User: A tryptophan on a strand stands out in this site. How does a binder fit around it? The target is a non-catalytic module family EXPN protein from Agaricomycetes, possibly a single domain of it.

Target: MKLATFSAFVSSIAVVRAATSGQATWYQPNGGEGACGRAIQNGDLALALTTANYAGGENCGRRVKVQYNGKSIDAVVMDECPGCQTNGLDLTEGTFQRLSGLDAGVIQVTWTYE

Starting minibinder: MAEEFKRYIEAYENGEISREELVRRAVEIIREYGLPPQLEDVVRHGILSDVKYYSQKMEDYLVYVELKEQ

Advisor: The binder's fourth helix lies against that tryptophan, target W26, while its third helix reaches target V106 and the loop around G83. All structures and outcomes here come from a structural model, so they are plausible predictions that no measurement has checked.

User: Binder Y61 packs against target W26 and G105 and hydrogen-bonds to their backbones. What does Y61→G do?

Advisor: Predicted affinity decreases sharply, and the binder has no reliable placement. Glycine removes the ring and hydroxyl together and may also loosen the helix, so this candidate cannot separate those effects.

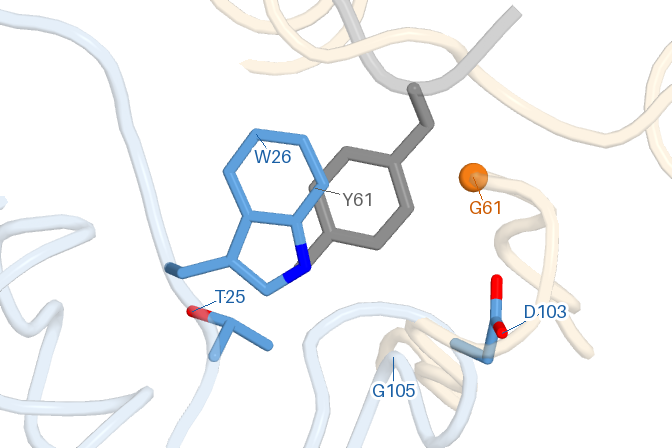
Y61→G overlaid on the earlier pose near target T25, W26, D103 and G105, with the old side chain gray, the new residue orange and the target blue. Only one of the repeated predictions is pictured each time, with dashes for its possible hydrogen bonds; the text goes by what most predictions agree on, which may be fewer bonds.

User: Binder V63, on the fourth helix, has no lasting contact with the target. What about V63→R?

Advisor: The modelled interaction gets stronger, and this becomes the best design so far. Arginine makes no lasting contact either, so the interface doesn't explain the gain. It may simply suit a helix better than beta-branched valine does.

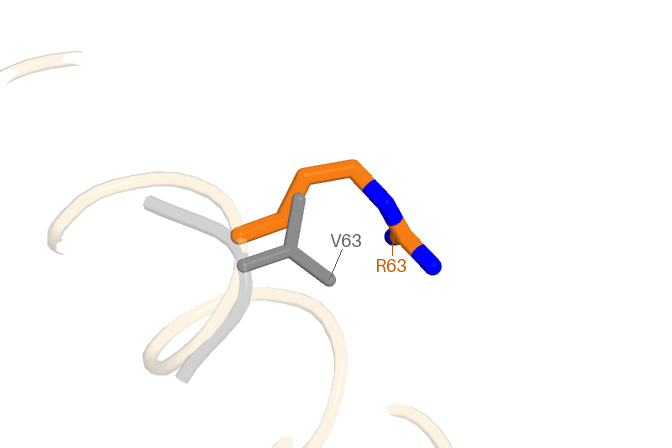
V63→R, with no target residue near enough to show.

User: Binder P36, in a loop, now just grazes target D103 and A104. How does P36→H fare?

Advisor: Predicted affinity falls steeply. Histidine brushes A104 and V106, and the binder shifts position. Proline's rigidity probably matters more than its contacts, by shaping the approach to the third helix.

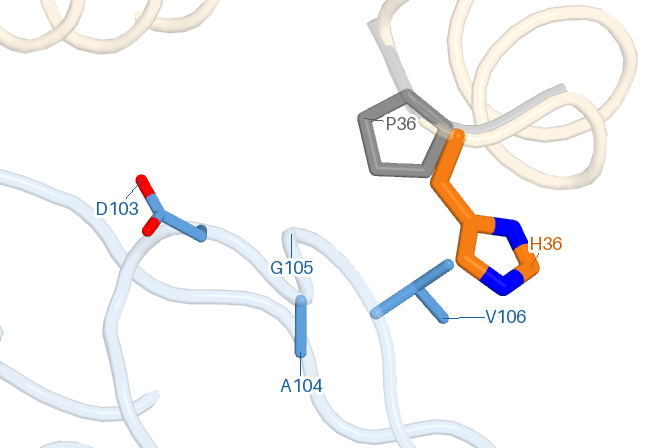
P36→H beside target D103, A104, G105 and V106.

User: Binder S49, on the third helix, lightly touches target P82 and G83. And S49→A?

Advisor: Predicted affinity increases, so the replacement joins R63 in the best design so far. Alanine keeps the same light touch. The contacts offer no explanation, though a small, nonpolar, helix-favoring residue may sit more comfortably beside this loop.

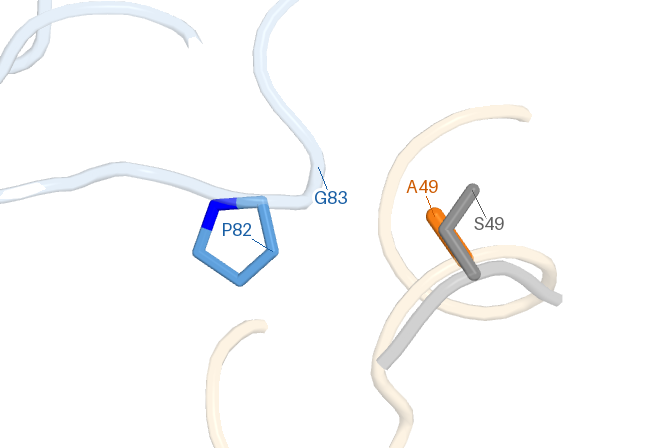
S49→A beside target P82 and G83.

User: Binder Y61 now lies against target W26, D103 and G105, hydrogen-bonding to the D103 backbone. What happens with Y61→F?

Advisor: The modelled interaction gets far weaker, with no dependable binding arrangement. Phenylalanine lacks only the hydroxyl, which suggests that the ring alone is insufficient and that the bond to the target backbone helps locate the binder.

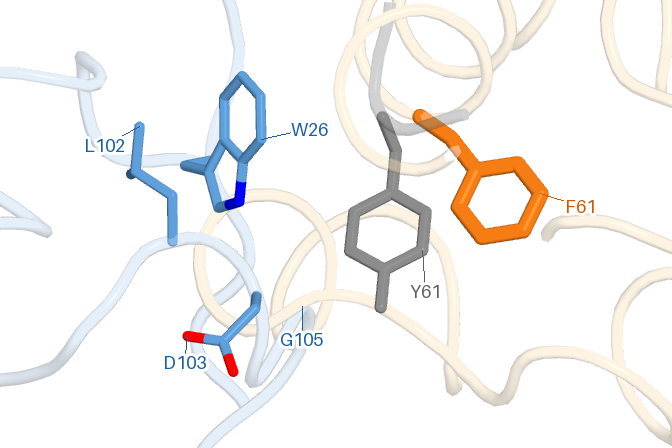
Y61→F overlaid on the earlier pose, with target W26, L102, D103 and G105.

User: Binder K68, on the fourth helix, rests against target D103 and forms a salt bridge with it. What follows from K68→L?

Advisor: There is a large decrease in predicted affinity. Leucine holds no contact, the binder moves, and its K57 loses a hydrogen bond to target T25. The charge pair likely secures this end of the helix, which a neutral side chain cannot do in the same way.

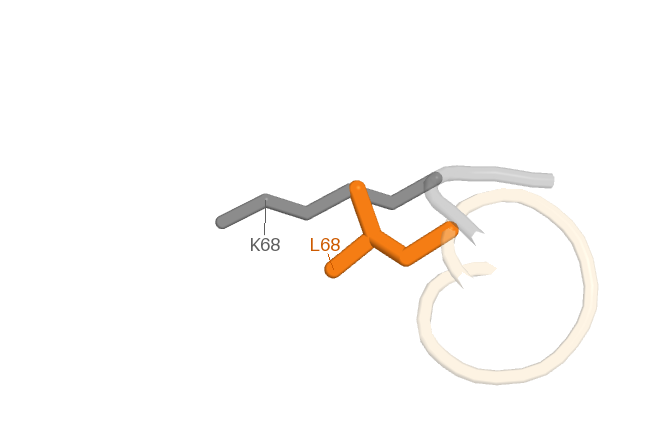
K68→L with the old binder overlaid on the new pose and no target residue close enough to show.

User: Binder Y64, one turn earlier, packs against target W26, L102 and D103. What about Y64→V?

Advisor: The modelled interaction gets weaker. Valine retains W26 and L102 but no longer reaches D103. Elsewhere, binder D60 gains contact with W26 and Y61 bonds to the W26 and G105 backbones, while H45 loses its G83 bond and Q85 contact, and Y53 leaves C81. The shorter side chain may let the binder settle toward W26 at the expense of the opposite side.

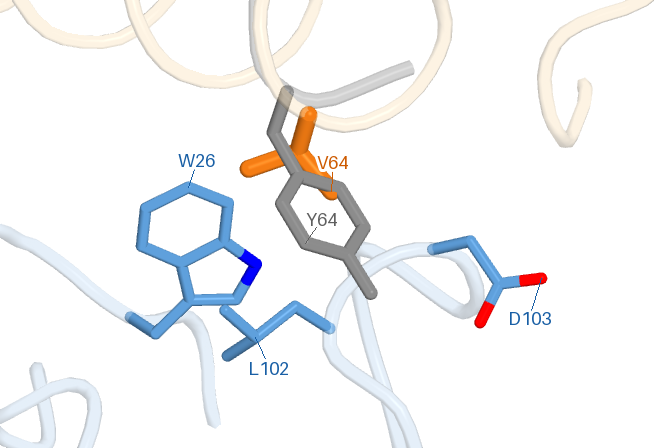
Y64→V against target W26, L102 and D103.

User: Binder D50 sits in the loop between the third and fourth helices, against target P82. How does D50→Y do?

Advisor: Predicted affinity drops substantially. Tyrosine touches both P82 and G83, but the binder is displaced: its L39 leaves target G105, and its V42 leaves T25 and V106. The bulky ring seems to lever the third helix away.

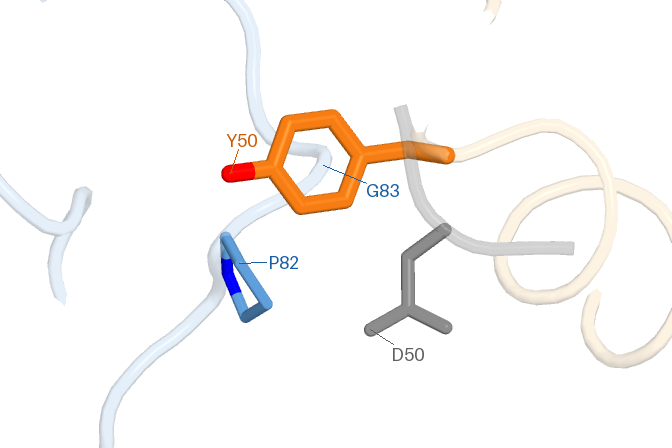
D50→Y next to target P82 and G83.

User: Binder L67, on the fourth helix, makes no consistent target contact. What does L67→A change?

Advisor: Predicted affinity stays about level, and L67 is kept. Alanine also stays clear of the target. Neighboring K68 loses its packing against target D103, apparently at little cost.

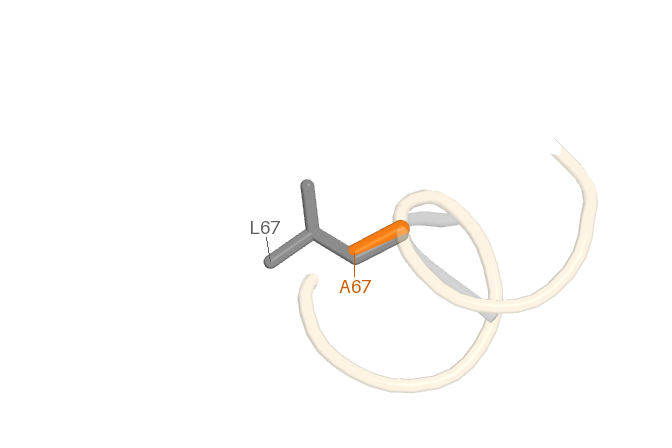
L67→A, with no target residue in range.

User: Binder E59, on the same helix, also lacks a steady contact. And E59→Y?

Advisor: The modelled interaction is essentially unchanged, so E59 stays. Tyrosine finds no partner on the target, and a larger nonpolar surface presumably adds little where nothing meets it.

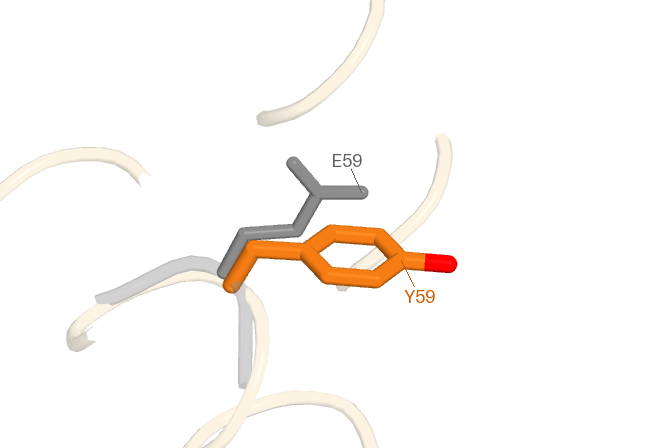
E59→Y, with no target residue close enough to draw.

User: Binder L39, on the third helix, packs against target G105 and V106. What comes of L39→Y?

Advisor: The modelled interaction weakens greatly. Tyrosine touches the same residues, but the binder repositions. Its D50 gains packing and a hydrogen bond with target Q85, and Y53 bonds to T25, while V42 leaves T25 and H45 loses its hold on G83 and Q85. The ring is probably too large to fit here without moving the helix.

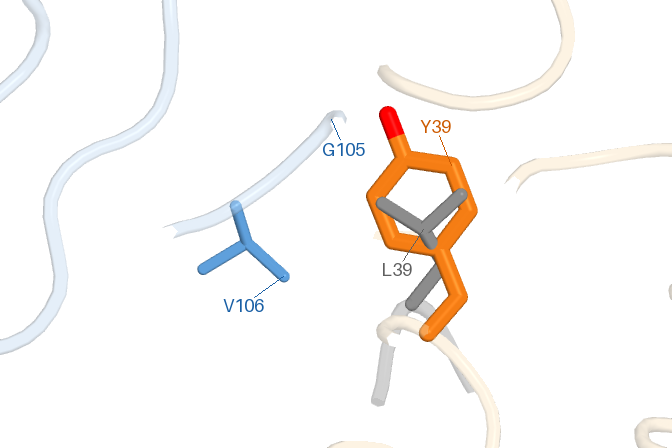
L39→Y against target G105 and V106.

User: Binder A49 only skims target P82 and G83. What about A49→W?

Advisor: Predicted affinity decreases by a wide margin. Tryptophan packs against G83 and hydrogen-bonds to the P82 backbone, but binder Y53 loses C81, and K57 loses its T25 bond and Y27 contact. The added bulk likely disturbs the fourth helix, costing more than the new contacts supply.

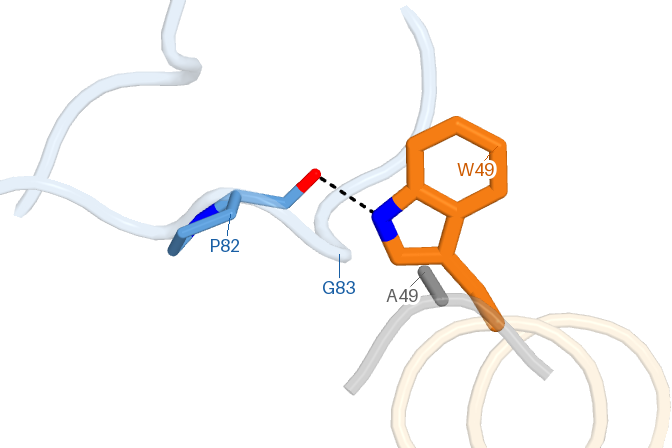
A49→W beside target P82 and G83.

User: Binder Y53, on the fourth helix, packs against target C81 and D90 and hydrogen-bonds to D90. How does Y53→F fare?

Advisor: Here the modelled interaction gets weaker. Phenylalanine rests against target Y27 instead of C81 and D90. The hydroxyl presumably holds the ring in place by donating a hydrogen bond to the aspartate.

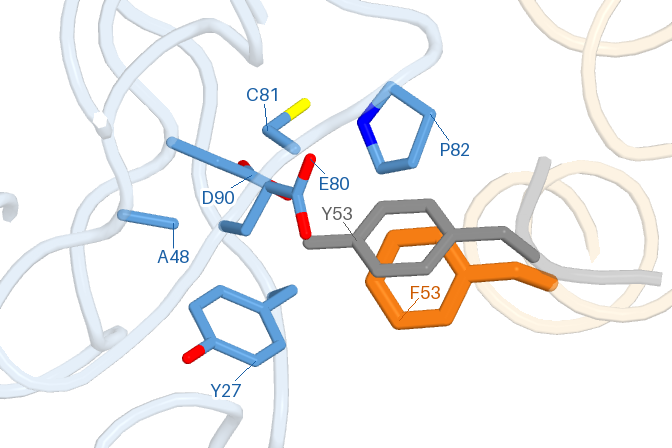
Y53→F among target Y27, A48, E80, C81, P82 and D90.

User: Binder D60, further along that helix, touches target Q28. What does D60→S do?

Advisor: Predicted affinity hardly moves, and D60 remains. Serine touches W26 and Q28 and hydrogen-bonds to Q28, while binder Y53 gains contact with P82. Either small polar residue seems adequate, and the extra contacts bring no clear benefit.

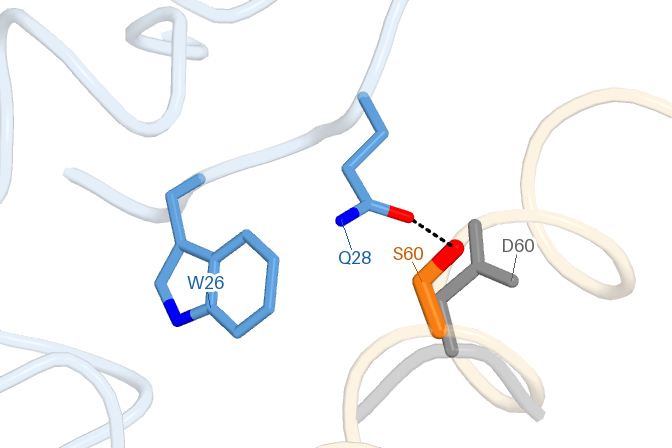
D60→S near target W26 and Q28.

User: Binder R63 has no persistent target contact. What happens with R63→Q?

Advisor: The modelled interaction holds about steady, so R63 is retained. Glutamine makes no lasting contact, though binder Y53 again picks up target P82. The earlier gain over valine therefore seems not to need a positive charge, and may reflect a polar side chain that favors helices.

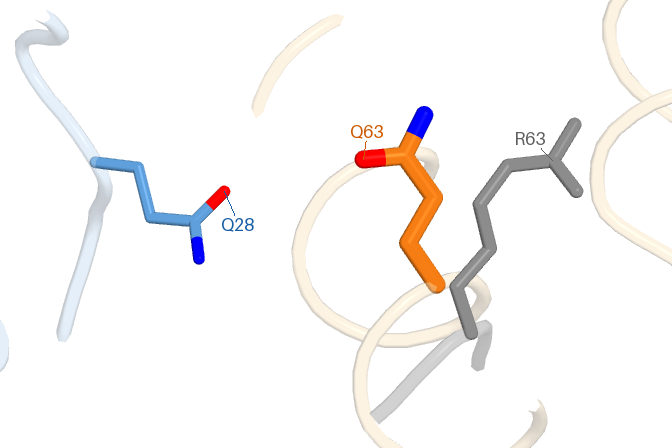
R63→Q with target Q28 nearby.

User: Binder Y61 still packs against target W26, D103 and G105 and bonds to the D103 backbone. What about Y61→L?

Advisor: A steep fall in predicted affinity follows, and the binder has no trustworthy placement. Leucine offers nonpolar bulk but no hydroxyl. Together with glycine and phenylalanine, it suggests that this spot needs tyrosine's reach and hydrogen-bonding tip.

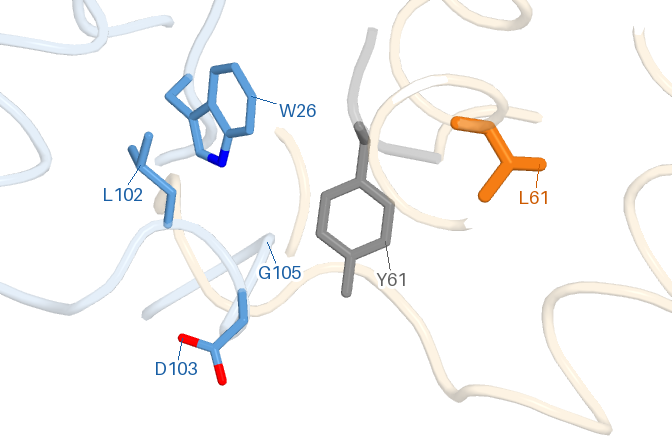
Y61→L overlaid on the earlier pose, with target W26, L102, D103 and G105.

User: Which design comes out best overall?

Advisor: The one carrying V63→R and S49→A. Its predicted affinity is far higher than the starting design's, and its interface is modelled with confidence.

Final sequence: MAEEFKRYIEAYENGEISREELVRRAVEIIREYGLPPQLEDVVRHGILADVKYYSQKMEDYLRYVELKEQ

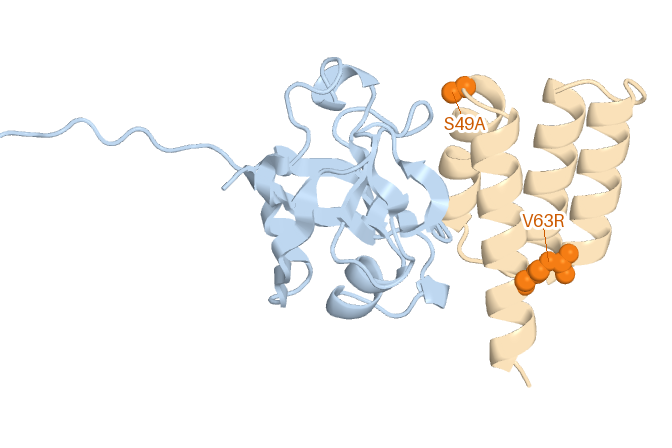
The final complex, with the target pale blue, the binder pale orange and the side chains changed from the start as orange spheres.

User: What does this target want from a binder?

Advisor: The predictions favor a helix with tyrosine at binder position 61, beside target W26 and the D103 backbone, and at 53, bonding to target D90. They also favor a large side chain such as tyrosine at 64, spanning W26, L102 and D103, and lysine at 68 to pair with D103.

Binder K57 forms a salt bridge with target D90, Y54 and H45 bond to the backbone around G83, and V42 covers T25 and V106. None of these was replaced, so their importance is inferred from contacts alone.

Around that core, the predictions favor proline at binder position 36, leucine at 39, alanine at 49, aspartate at 50, and arginine or glutamine at 63, while 59, 60 and 67 tolerate the replacements tried. They argue against removing the hydroxyls at 53 and 61 or the charge at 68, and against large rings at 39, 49 and 50, where added bulk appears to cost contacts elsewhere.